# Designing a nanobody against an FeS cluster biogenesis protein

The target is an FeS cluster biogenesis domain-containing protein from Amylolactobacillus, possibly a single domain of it.

Target sequence: MYLQLDQKTEDRIVEHFQKGDRLILTFEDGVGPYSQHAMIHMMVQFTVGIISADMPLDLYDKQMDSPLGPIYYKSESEDYLEEKMSLKFKEATSSYVLSSDSGMIDESVNFINFKDKK

Starting nanobody: QVQLVESGGGLVQAGGSLRLSCAASGFTKRIKFMGWYRQAPGKEREFVAAIAKGGGRTYYADSVKGRFTISRDNAKNTVYLQMNSLKPEDTAVYYCAVNTVLRRVDQDNFDYWGQGTQVTVSS

Co-folded model of the target and the binder:
């Protein structure tokens, strides 16, 4: 499983990413420390996030490859995902679109630096 | 071809119960979430309930919370709406809706719609 990143997305991640940090792609299902945004905003969407090396990752039991290294995700969210995907920043809406060869998966992915929420 | 087939509508007395079903077939893309909307005569279509694939997270309009329960059978691509403690205000055509793209659930932006099933609650 592979997630391609456009330059705008890579730049934003690199701006906040420090040695030892981890990347996650988390479905907002209300389960675990990085999926609680759904409880507030009636979200049914993904969040791409940055966590530090000491933040819990035990629920994020699967990984995909990316130009910036591994991205961890929960195996239960795999039903939404495909083998080859891209994440692109959409200037018009200031949001991220998750897509594959078969079409759009998520029209508005959030970006959260969870290190600021420690 | 893509089909959404609703069933379980009908006439019921106030305080009664009905269970709606919606079976989805012919989809070549993965279904991401399924839901129910309703439209009473002379009113705009309104959100009732939705359920996401994976994790089983459910969403309800305030007007139906505690009375209606949405559930799904993933093996059959079928969604159910258990409607308890029905009121005359619940009288409407109920529509099944499906998305193959993740979007905000409280908006009228579903890709696929069923034909609707009539629910009539008499006093």
């Amino acid at each position: 499983m592979y997630l391609q990143l456009d330059q705008k997305t890579e730049d934003r991640i690199v701006e906040h990413f420090q040695k030892g940090d981890r990347l996650i792609l988390t479905f907002e299902d209300g389960v675990g420390p990085y999926s609680q945004h759904a409880m507030i905003h009636m979200m049914v969407q993904f969040t791409v996030g940055i966590i530090s090396a000491d933040m819990p990752l035990d629920l994020y039991d699967k990984q995909m490859d990316s130009p910036l290294g591994p991205i961890y995700y929960k195996s239960e969210s795999e039903d939404y995902l495909e083998e080859k995907m891209s994440l692109k920043f959409k200037e018009a809406t200031s949001s991220y679109v998750l897509s594959s060869d078969s079409g759009m998966i998520d029209e508005s992915v959030n970006f959260i630096n969870f290190k600021d929420k420690k | 071809q893509v089909q959404l087939v609703e069933s379980g509508g009908g006439l019921v007395q106030a305080g009664g119960s009905l269970r709606l079903s919606c079976a989805a077939s012919g989809f070549t893309k993965r279904i991401k979430f399924m839901g129910w909307y309703r439209q009473a005569p002379g009113k705009e279509r309104e959100f009732v309930a939705a359920i996401a694939k994976g994790g089983g997270r459910t969403y309800y309009a305030d007007s139906v919370k505690g009375r209606f329960t949405i559930s799904r059978d993933n093996a059959k691509n079928t969604v159910y709406l258990q409607m308890n403690s029905l009121k005359p205000e619940d009288t409407a055509v109920y529509y099944c809706a499906v998305n193959t793209v993740l979007r905000r659930v409280d908006q009228d932006n579903f890709d696929y719609w069923g034909q609707g099933t009539q629910v009539t609650v008499s006093s």

Numbering runs sequentially along each chain, not by an antibody scheme. The site on the target includes a methionine-rich loop from Met39 to Gln45, a helix bearing Tyr80, the strand residues Phe27 and Phe46, and a stretch from Met104 to Glu107. All structures and binding outcomes here are computed predictions, not lab measurements.

Each candidate is built on and compared with the working design, the best nanobody so far.

1. K29H/A52F changes two binder residues that only graze the target: Lys29 in CDR1 near Ser102, and Ala52 in CDR2 near Val44 and Tyr80. The candidate ranks lower and has no reliable placement. A phenyl ring may be too bulky at 52, though the histidine could also contribute.

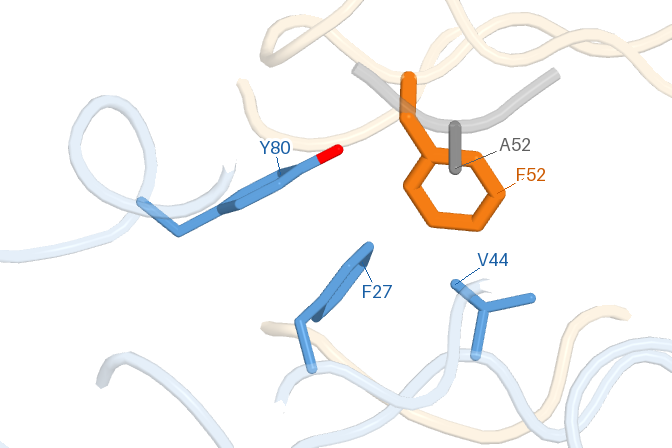
A52F beside Phe27, Val44 and Tyr80, with the old side chain gray, the new one orange and target residues blue. Here and below, any dashes link polar atoms that lie close in one sampled model; the text follows the consensus of the predictions, so the two can differ.

2. L102K replaces a CDR3 leucine that nestles among the target's Phe27, Val44, Phe46, Tyr80 and Asp106, its backbone hydrogen-bonded to those of Ile105 and Glu107. Predicted affinity is far lower. The binding mode becomes uncertain, probably because burying a charge in this largely hydrophobic pocket is costly.

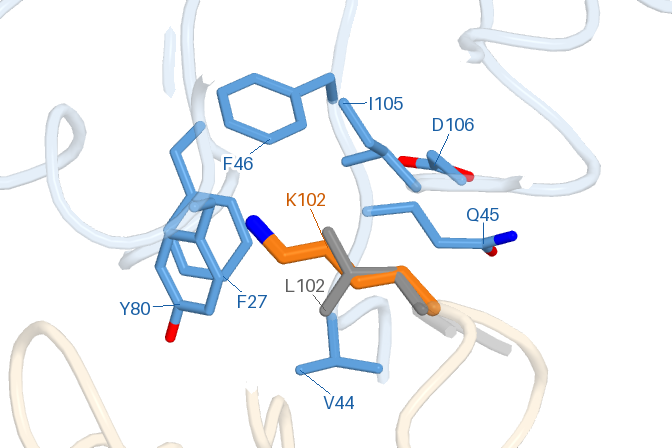
L102K overlaid on the earlier pose, among target Phe27, Val44, Phe46 and Tyr80.

3. V101S alters the neighboring CDR3 valine, which rests against the target's Met104 and Asp106. The predicted effect is strongly negative. No dependable complex emerges, and the small, polar serine plausibly cannot replace valine's nonpolar contact.

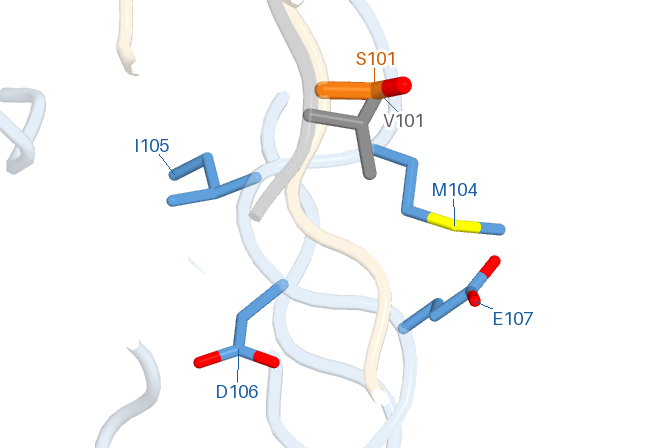
V101S overlaid on the earlier pose, beside target Met104 and Asp106.

4. F33Y/K53R adds a hydroxyl to CDR1's Phe33, which touches target Val44, and replaces CDR2's Lys53, whose backbone hydrogen-bonds to target Tyr80. This is a much poorer predicted binder. Both swaps are conservative, and without a trustworthy pose the loss is unexplained.

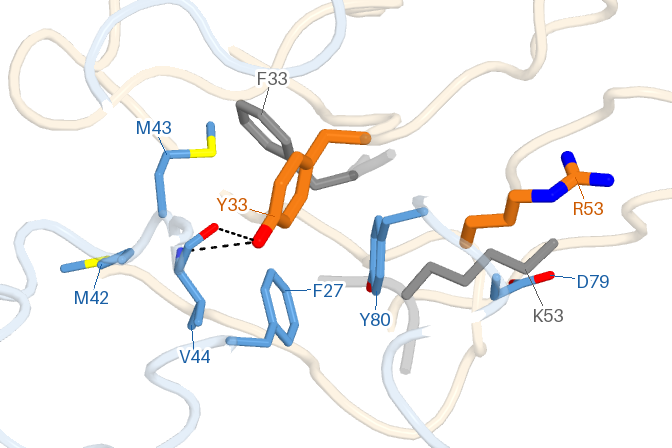
K53R and F33Y near target Val44, Asp79 and Tyr80.

5. K32R/Y59R introduces two arginines. Lys32 in CDR1 touches the target's Tyr80 and Ile105, while Tyr59 in CDR2 lies along Met42, Met43 and Val44 and hydrogen-bonds to the Met43 backbone. The pair comes out behind in the prediction. Arg32 gains a salt bridge to Glu82, and Arg59 bonds to the backbones of Met39 and Ile40. However, binder positions 59, 102 and 105 all lose Val44, and Leu102 also loses Phe27. The new polar links apparently do not repay the lost hydrophobic packing.

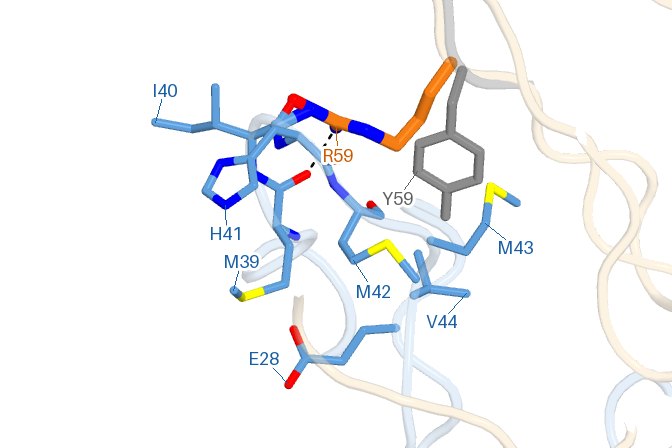
Y59R along the target loop from Met39 to Val44.

6. R103K/N109T changes two CDR3 residues at the target's Glu107: Arg103 forms a salt bridge with it, and Asn109 just brushes it. Predicted affinity is lower, and the nanobody's placement is uncertain. Lysine keeps the charge but may miss arginine's hydrogen-bonding geometry, although the two changes cannot be separated.

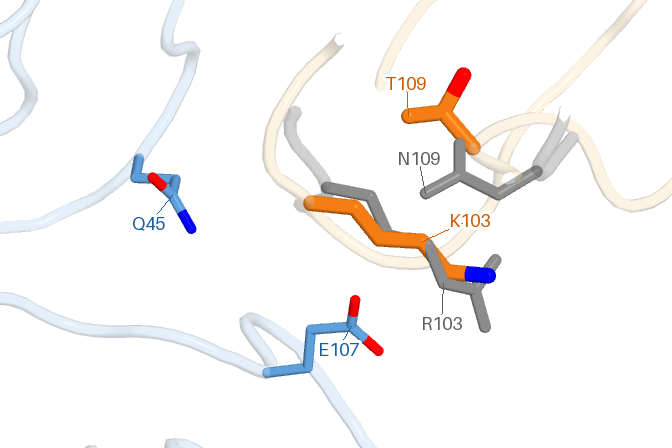
R103K and N109T with target Gln45 and Glu107.

7. F33Y/G54L revisits the ring on target Val44 and gives a side chain to CDR2's Gly54, which scarcely reaches Glu76 and Tyr80. The ranking is essentially unchanged, so neither change is kept. Tyr33 still meets Val44, and Leu54 contacts Phe27, Ser77 and Tyr80. Any benefit may be offset by the hydroxyl, or by binder Lys32 and Arg57 losing Ile105 and Asp29, respectively.

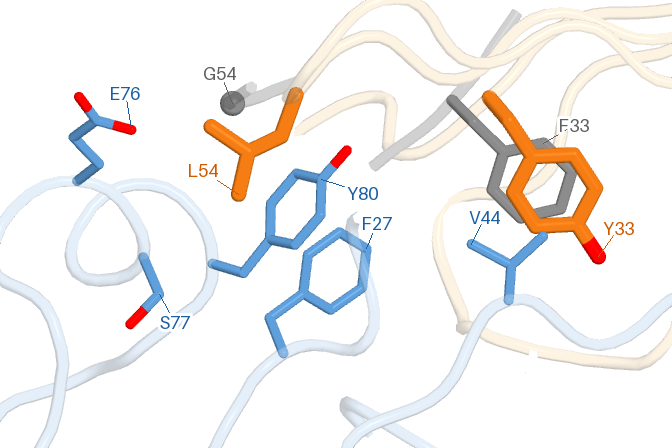
G54L and F33Y with target Phe27, Val44, Ser77 and Tyr80.

8. A52V/G54L enlarges two small CDR2 residues, Ala52 at the fringe of target Val44 and Tyr80, and Gly54 near Glu76 and Tyr80. The candidate ranks far higher and becomes the working design. Val52 presses against Phe27 and Val44, while Leu54 covers Phe27, Glu76, Ser77 and Tyr80. The binder's Arg30 also gains a salt bridge to Asp79, and the Lys32 backbone a hydrogen bond to Tyr80. Fuller coverage of the hydrophobic patch is the likely reason, though neither change is tested alone.

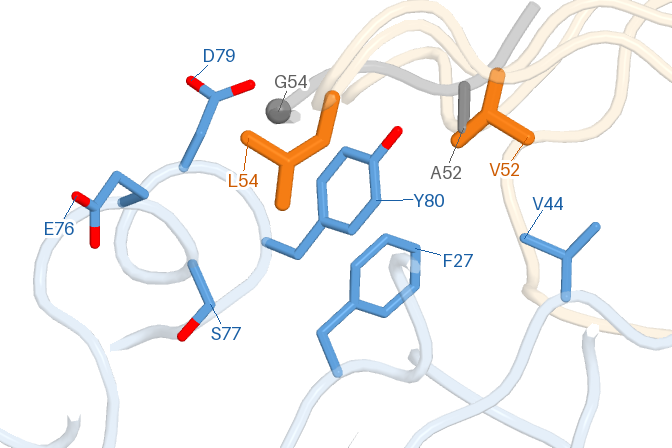
G54L and A52V with target Phe27, Val44, Glu76, Ser77 and Tyr80.

9. R30E/L54Q reverses the CDR1 charge paired with target Asp79 and puts an amide in place of the leucine on Phe27 and Tyr80. The prediction puts it far behind. Glu30 loses the salt bridge and hardly meets Asp79, while Gln54 keeps leucine's neighbors and adds a hydrogen bond to the Glu76 backbone. CDR3 also sheds contacts with the methionine-rich loop. Charge repulsion and a polar group on a greasy surface could both contribute.

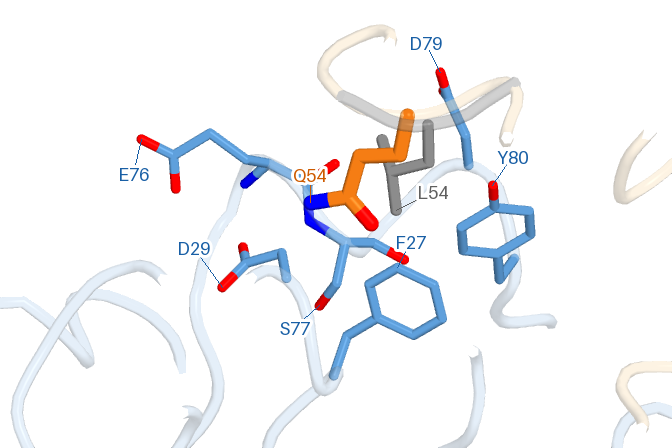
L54Q among target Phe27, Glu76, Ser77 and Tyr80.

10. N99S shortens a CDR3 residue with no consistent target contact. The predicted effect is positive, and the change is carried forward. Ser99 makes no lasting contact either, so the interface does not explain the gain. The smaller residue might help the loop settle.

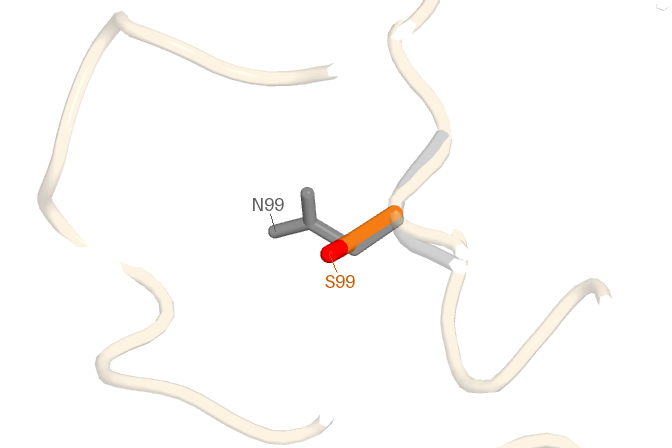
N99S, with no target residue close enough to draw.

11. V101P/V105G replaces two CDR3 valines: Val101 against target Met104 and Asp106, and Val105, which touches Met42 and pairs with its backbone. The candidate ranks far lower, with no convincing docked arrangement. Proline restricts the backbone and glycine loosens it, so either could disturb the loop carrying Leu102.

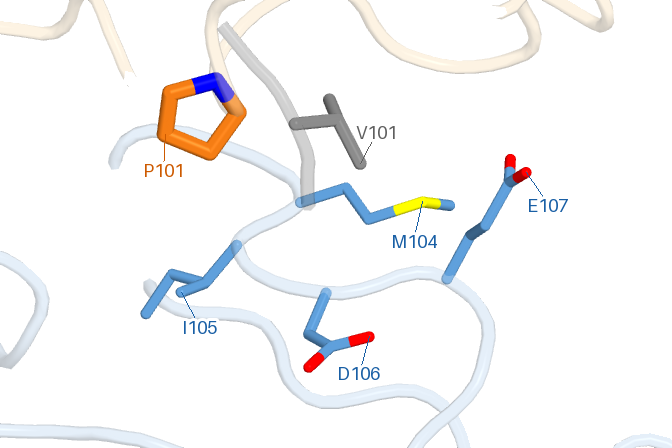
V101P overlaid on the earlier pose, beside target Met104 through Glu107.

12. L102F puts an aromatic ring where CDR3's leucine sits among target Phe27, Val44, Phe46 and Tyr80. Predicted affinity is much lower. Phe102 keeps the same partners, but binder Leu54 loses Phe27 and Lys32 loses its backbone hydrogen bond to Tyr80. The larger ring seems to fit only at its neighbors' expense.

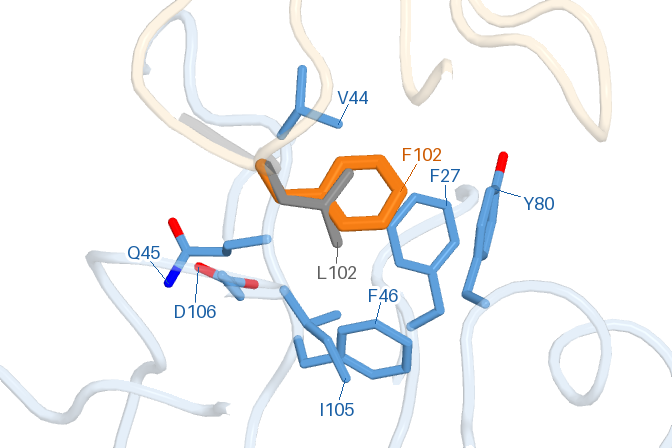
L102F among target Phe27, Val44, Phe46 and Tyr80.

13. R30W/Q107K changes CDR1's Arg30, which now lies against target Ser102, and CDR3's Gln107, which skims target Glu107. The result is a poorer predicted binder. Trp30 keeps Ser102 and adds Glu82, while Lys107 finds no stable partner. A positive charge at 30 may suit this acidic neighborhood better, but the contacts do not settle the cause.

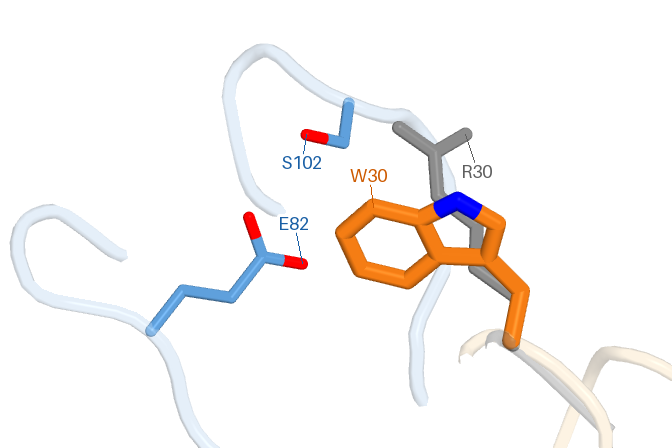
R30W with target Glu82 and Ser102.

14. K32R/V52L enlarges CDR1's Lys32, on target Tyr80, and CDR2's Val52, on Phe27 and Val44. The predicted effect is negative. Arg32 again forms a salt bridge with Glu82, and Leu52 retains valine's partners, so no lost contact accounts for the drop. Crowding at 52 is possible, as is a cost from arginine.

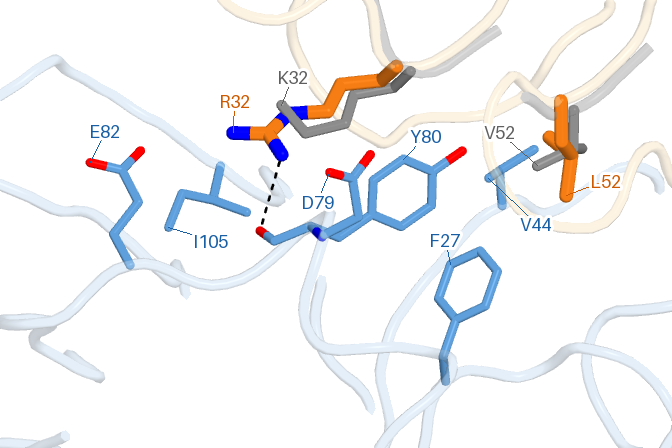
K32R and V52L with target Phe27, Val44, Tyr80 and Glu82.

15. D108G/F110Y changes two residues late in CDR3, neither in regular contact with the target. The candidate comes out ahead in the prediction, and both changes are kept. The new residues also lack steady contacts, which suggests an indirect effect, perhaps through loop shape or the removal of a negative charge when facing an acidic target.

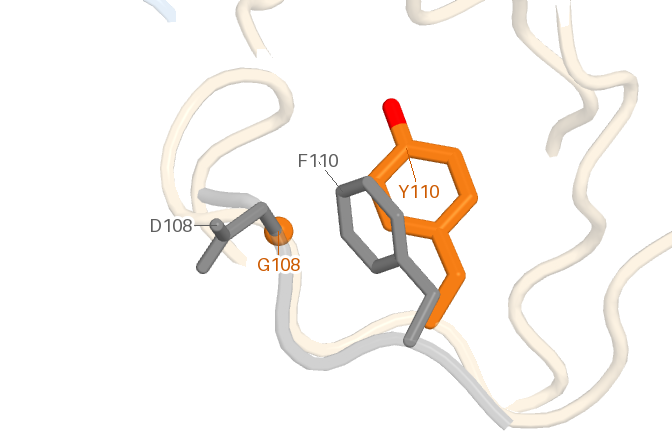
D108G and F110Y, with no target residue near enough to show.

The best design overall is candidate 15, which carries A52V/G54L/N99S/D108G/F110Y. It ranks far higher than the starting nanobody, and its interface is predicted with confidence.

Final nanobody: QVQLVESGGGLVQAGGSLRLSCAASGFTKRIKFMGWYRQAPGKEREFVAAIVKLGGRTYYADSVKGRFTISRDNAKNTVYLQMNSLKPEDTAVYYCAVSTVLRRVDQGNYDYWGQGTQVTVSS

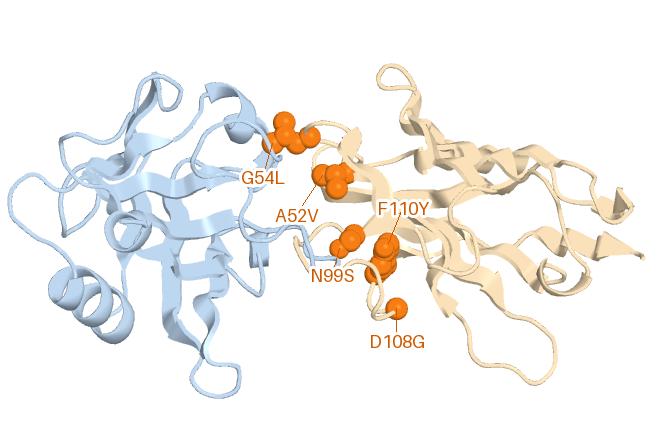
The final complex, with the target pale blue, the binder pale orange and side chains that differ from the start as orange spheres.

What this target wants from a binder, according to the predictions, is well-sized aliphatic side chains on the patch formed by its Phe27, Val44, Phe46 and Tyr80. They favor leucine at binder position 102, valine at 101 against target Met104, and Val52 together with Leu54.

Around that core, the favored design keeps Phe33 and Tyr59 on the methionine-rich loop, Lys32 on target Tyr80, Arg30 at the rim and Arg103 paired with target Glu107. CDR3 adds backbone hydrogen bonds to the target's Met42, Val44, Ile105 and Glu107. Away from the contacts, the predictions prefer Ser99 and the Gly108/Tyr110 pair.

The clearest things to avoid are lysine or phenylalanine at 102 and serine at 101. Paired changes also argue, less directly, against residues larger than valine at 52, glutamine at 54, arginine at 32 or 59, glutamate or tryptophan at 30, and proline or glycine in place of the CDR3 valines. An added salt bridge or hydrogen bond does not by itself ensure a better predicted binder.